# Editing a minibinder against acyl carrier protein

The target was acyl carrier protein from Actinomycetota.

Target sequence: MDRTEVFELIRDRLADILEVDASEISEAKSFSDDLQADSLALIELVEAIEEEVGERTVGFRIEDEDLEDLKTVRDAVDYVCARLG

Starting binder: SIYEVIIARLEAERDVVVAKMRPLIAEENRLKARLKIAEANGGEEAEEVRAQIAEVEAQINVLIRQYWIVMRQMRPARAALEAEEAAEGGGNNN

All structures and binding outcomes described here were predicted by computation, and none was measured in an experiment.

## Variant 1

M21->F + R72->V ranked lower than the starting design, which remained the baseline. On binder helix 1, M21 had rested against target L40 and I43, while R72 on helix 2 had formed a salt bridge with target D64. The variant could not be placed reliably. Crowding by the ring or loss of the charge pair could have been responsible.

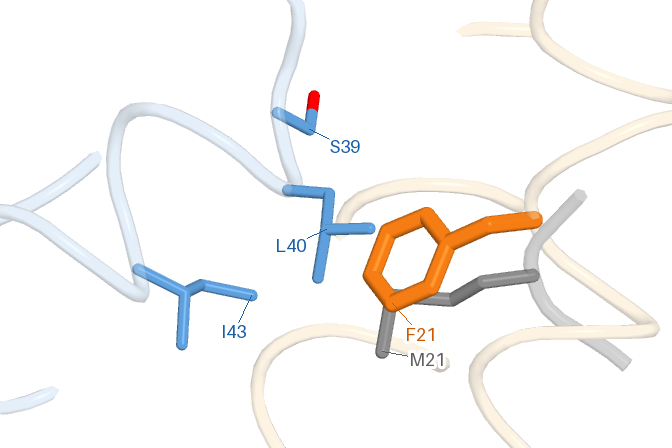
M21->F near target S39, L40 and I43, with the old side chain gray, the new one orange and target residues blue. Here and below, any dashes link polar atoms that lie close in one sampled model; the text goes by what most predictions agree on, which may be fewer bonds.

## Variant 2

R65->N + R75->T also ranked lower. Binder R65 had only grazed target D64, and R75 had sat near the like charge of target R61, so the old contacts offered little explanation, and the new binding mode was uncertain. Losing two positive charges may have been costly against such an acidic surface.

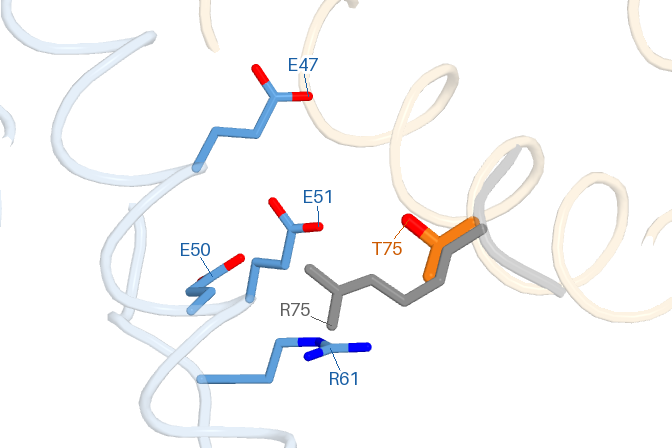
R75->T, overlaid on the earlier pose, with target E47, E50, E51 and R61.

## Variant 3

With R65->Y + Y67->V, the design ranked below the baseline. Binder Y67 had lain against target I43 and hydrogen-bonded to target E47. Valine has neither the reach nor the hydroxyl to do both, a plausible cost, although the arginine near target D64 went at the same time and no dependable complex emerged.

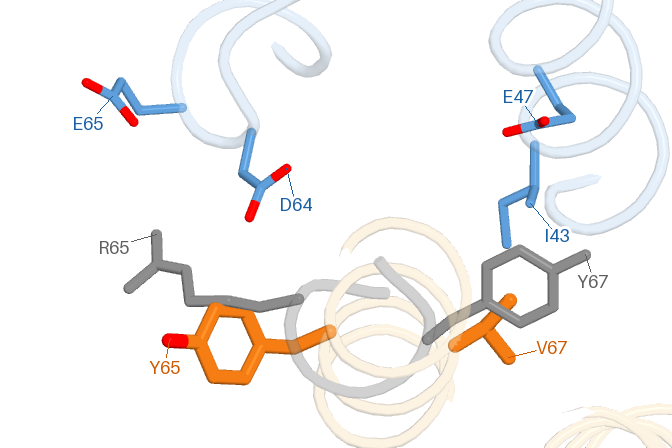
Y67->V and R65->Y with target I43, E47, D64 and E65.

## Variant 4

I60->L + W68->L ranked higher and became the baseline. Binder position 60 skimmed target S39 before and after. W68 had pressed against target I43, V46 and D64, whereas leucine only brushed V46, D64 and L67. Its neighbors gained, however: binder R65 settled against target D64, M71 met target E47, and R72 added a salt bridge to target E50. Removing the bulky indole may have let helix 2 seat better.

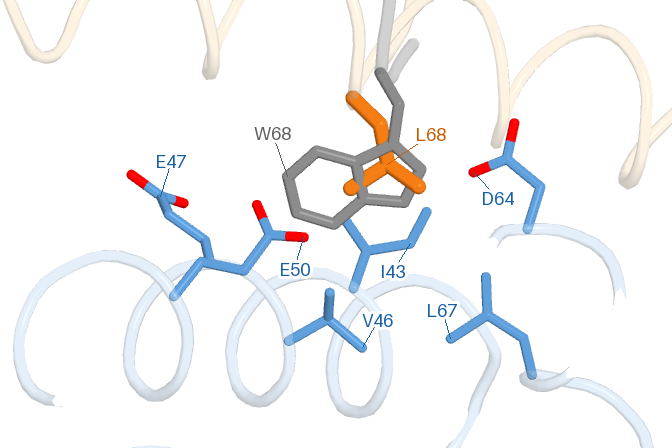
W68->L among target I43, V46, D64 and L67.

## Variant 5

R22->I + R72->K ranked far lower than the new baseline. Binder R22 had contacted target L40. R72 had bridged target E50 and D64, hydrogen-bonded to the I62 backbone, and lain against target R61 despite their like charges. Lysine keeps the charge but lacks arginine's broad array of hydrogen-bond donors, so it may not have sustained that network. The variant's placement was unresolved.

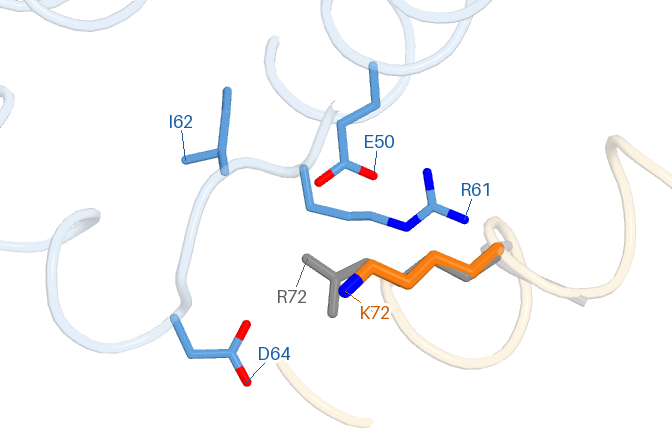
R72->K, overlaid on the earlier pose, with target E50, R61, I62 and D64.

## Variant 6

The pair I25->F + R75->Y ranked much lower. Binder I25 had fitted against target D38, S39 and L40, and R75 by now formed a salt bridge with target E50 and touched E51. Either ring could have been a poor fit, but there was no trustworthy complex to inspect.

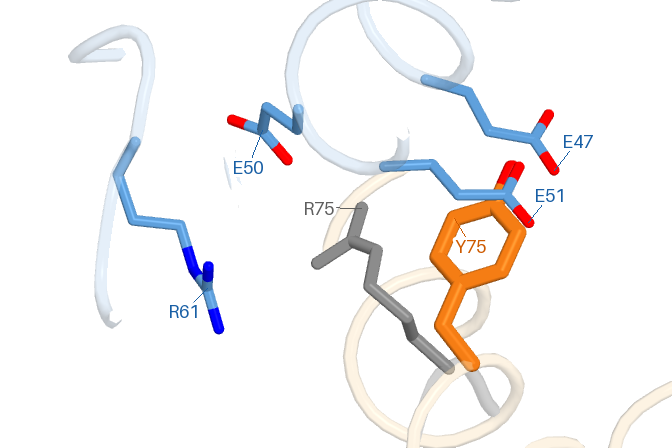
R75->Y, overlaid on the earlier pose, with target E47, E50 and E51.

## Variant 7

I64->V + R72->Q came out far lower in the ranking. Valine shortened a binder side chain that had covered target I43, and glutamine removed the charge that had paired with target E50 and D64. Both changes could have weakened predicted binding, though the new contacts could not be assigned.

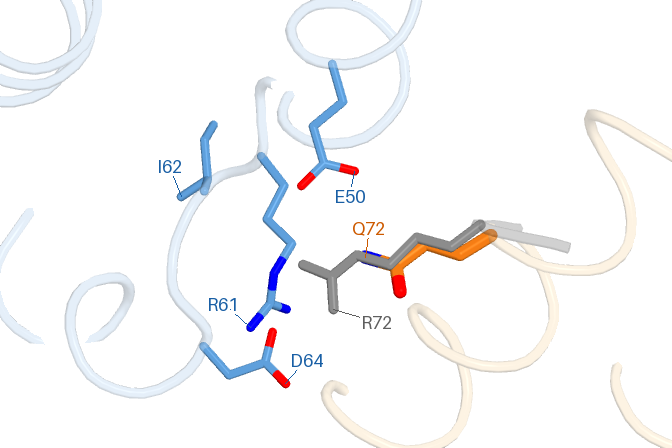
R72->Q with target E50, R61, I62 and D64.

## Variant 8

R14->K + R75->F ranked higher, and both edits were carried forward. Binder R14 had made no lasting contact, but K14 formed a salt bridge with target E47. F75 gave up the bridge to target E50 and lay against E50 and E51, presumably using their methylene groups as a nonpolar surface. Together these gains apparently outweighed the loss of packing between binder R65 and target D64.

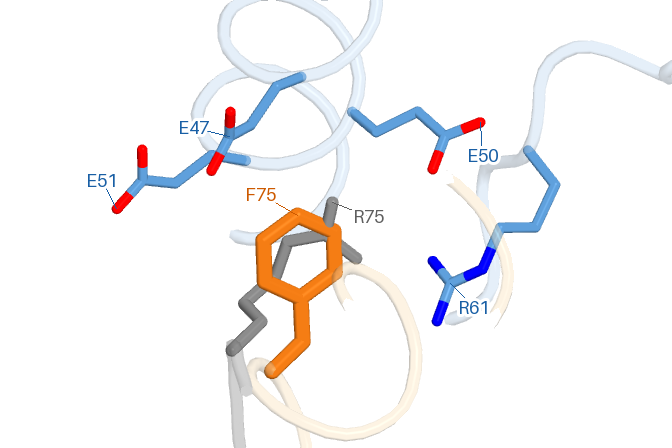
R75->F beside target E47, E50 and E51.

## Variant 9

V18->F + I25->H ranked far below that baseline. Binder V18 and I25 had both touched target L40, with I25 also reaching D38, and the variant found no well-defined position. Together with variant 6, this suggested that the patch suited aliphatic side chains better than rings, although neither variant isolated position 25.

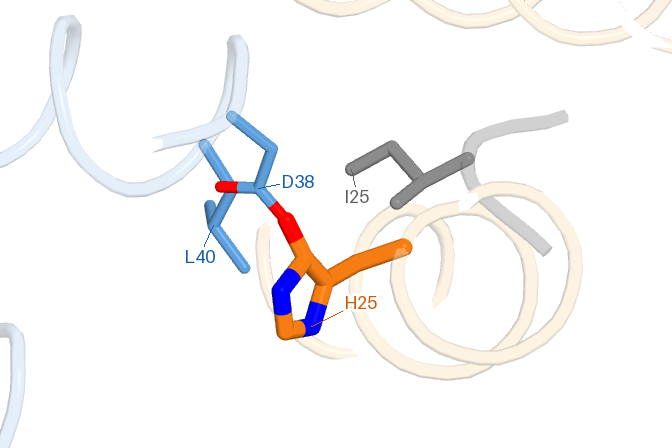
I25->H beside target D38 and L40.

## Variant 10

After R72->E + F75->I, the design ranked much lower. Reversing the charge at binder position 72 would have put a carboxylate between target E50 and D64, where repulsion was likely. Isoleucine also removed the flat ring that had covered target E50 and E51. The modelled arrangement was too uncertain to confirm either effect.

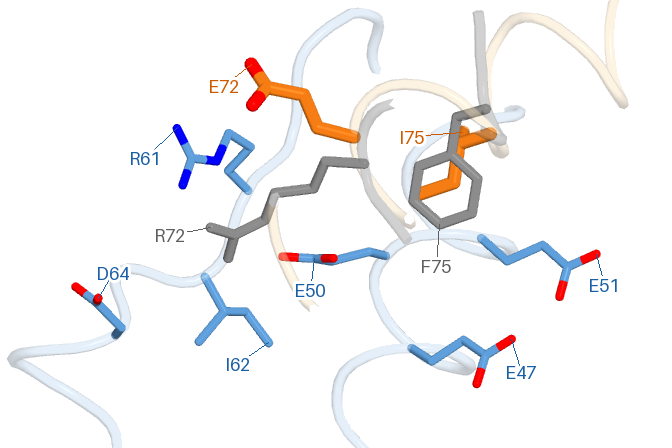
R72->E and F75->I with target E50, E51, R61 and D64.

## Variant 11

I25->K + L60->T + I64->S + Y67->R ranked far lower. Binder I25 had met target D38 and L40, L60 had skimmed S39, and I64 and Y67 had shared I43, with Y67 also bonding to E47. No reliable complex remained. Charged or small polar replacements probably stripped too much hydrophobic cover from target L40 and I43.

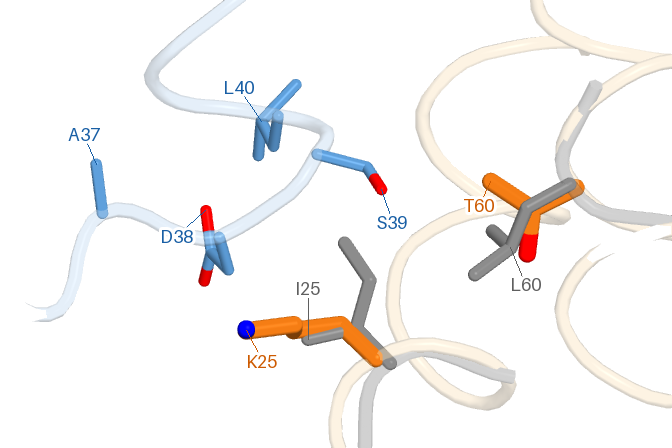
I25->K and L60->T, overlaid on the earlier pose, with target D38, S39 and L40.

## Variant 12

The combination K14->L + Y67->M + L68->R + M71->N ranked far lower too. Binder R68 gained salt bridges to target E50 and D64 and a hydrogen bond to the I62 backbone, and N71 hydrogen-bonded to target E47. But L14 and M67 lost their predecessors' polar links to E47, though M67 still touched target I43. Binder M21 also left target S39 and I43, and R72 lost its bridge to E50. R68 may simply have competed for the partners of R72.

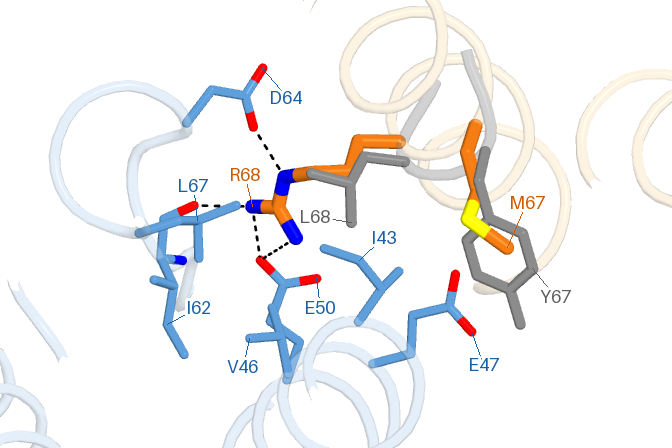
L68->R and Y67->M with target I43, E47, E50, I62 and D64.

## Variant 13

N61->E + R72->K ranked far beneath the baseline. Binder N61 had lightly touched target E68, so glutamate risked repulsion there. Lysine again may have failed to reproduce arginine's links to target E50, I62 and D64. The binding mode was uncertain, and the two effects could not be separated.

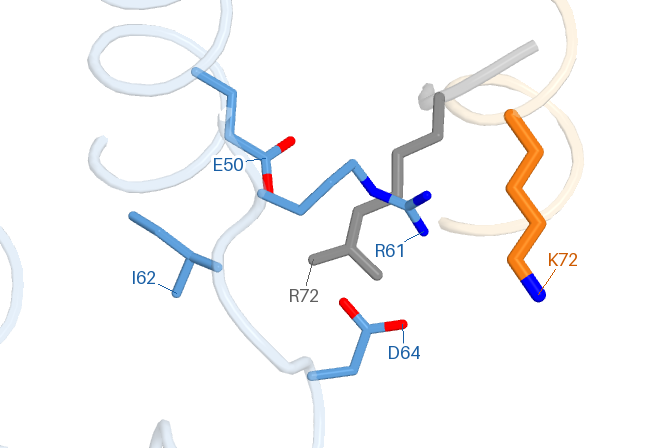
R72->K with target E50, R61, I62 and D64.

## Variant 14

R65->Y + F75->Y put the design much lower in the ranking. The first edit removed a salt bridge that binder R65 then made with target D64. The second added a hydroxyl to the ring lying on target E50 and E51. As in variant 6, tyrosine at 75 came with an ill-defined complex, but its companion edit could have been the cause.

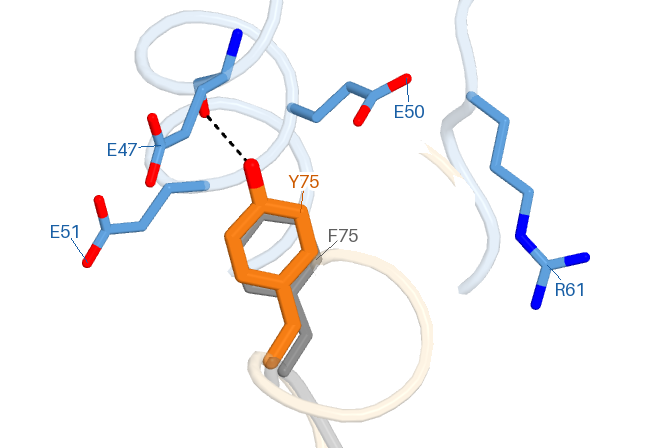
F75->Y beside target E47, E50 and E51.

## Variant 15

I64->T + Y67->K + L68->I + R72->Q ranked far lower. These edits altered binder residues covering target I43, hydrogen-bonding to E47, brushing V46, and bridging E50 and D64. With no credible placement to examine, the likeliest reading was that too much of helix 2's binding face had been disturbed.

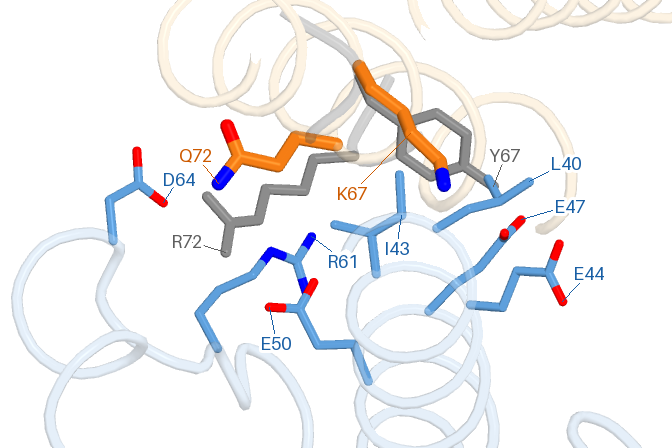
R72->Q and Y67->K, overlaid on the earlier pose, with target I43, E47, E50 and D64.

## Variant 16

N61->R + I64->Q ranked far higher and became the baseline. Binder R61 turned a glancing contact with target E68 into packing and a salt bridge. Q64 kept the contact with target I43 and added a hydrogen bond to the S39 backbone, its length apparently allowing both. Binder L60, R65 and L68 gained packing against target S39, D64 and I43, respectively, although K14 lost its bridge to target E47 and M21 left target I43.

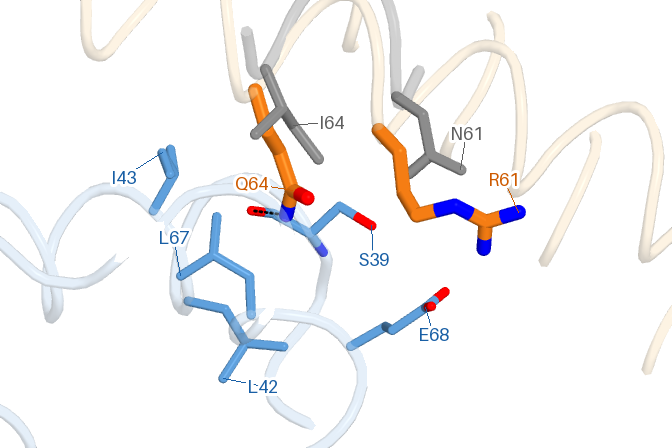
I64->Q and N61->R with target S39, I43 and E68.

## Variant 17

Q66->E + M71->A + E82->R + G91->S ranked higher and was kept. Binder E82 had made no stable contact, whereas R82 formed a salt bridge with target E55. A71 still touched target E47, and its small size may have made room there, since binder K14 regained its bridge and F75 also reached E47. Binder positions 66 and 91 had no persistent contact before or after. No single edit could be credited.

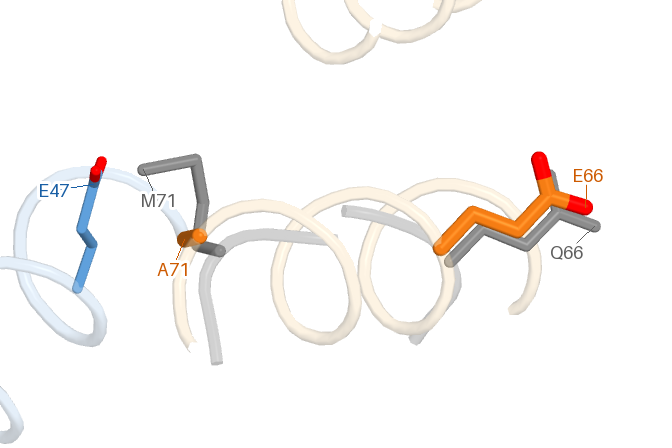
M71->A and Q66->E with target E47.

## The final design

Variant 17 was the best overall, ranking far higher than the start, with a confidently predicted interface.

Final sequence: SIYEVIIARLEAEKDVVVAKMRPLIAEENRLKARLKIAEANGGEEAEEVRAQIAEVEAQLRVLQREYLIVARQMFPARAALRAEEAAEGGSNNN

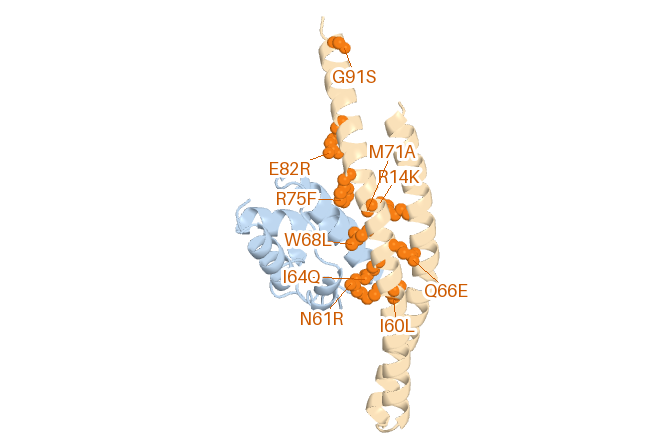
The final complex, with the target pale blue, the binder pale orange and side chains that differ from the start as orange spheres.

## What this target wanted

The predictions favored hydrophobic cover for target L40 and I43, surrounded by partners for the acidic residues. Binder V18, M21 and I25 covered L40. Over I43, the preferred set was a modest leucine at 68 and two side chains able to both pack and hydrogen-bond: Q64, to the target S39 backbone, and Y67, to target E47.

Around that core, higher-ranking designs kept binder R72 against target E50 and the I62 backbone, and added K14 for target E47 and R82 for target E55. Binder R78 bridged target E47 and E51, and F75 and a small A71 lay along the same acidic helix. Arginine at binder position 61 arrived with the large gain, though its bridge to target E68 was not among the final contacts.

The predictions disfavored designs that replaced binder R72, even with lysine, gave up R65 or Y67, shortened position 64, or put rings at 18, 21 or 25. Since edits always came in groups, these position-by-position preferences remained inferences. New salt bridges were favored where they extended the interface, and not where they accompanied the loss of much of the existing network.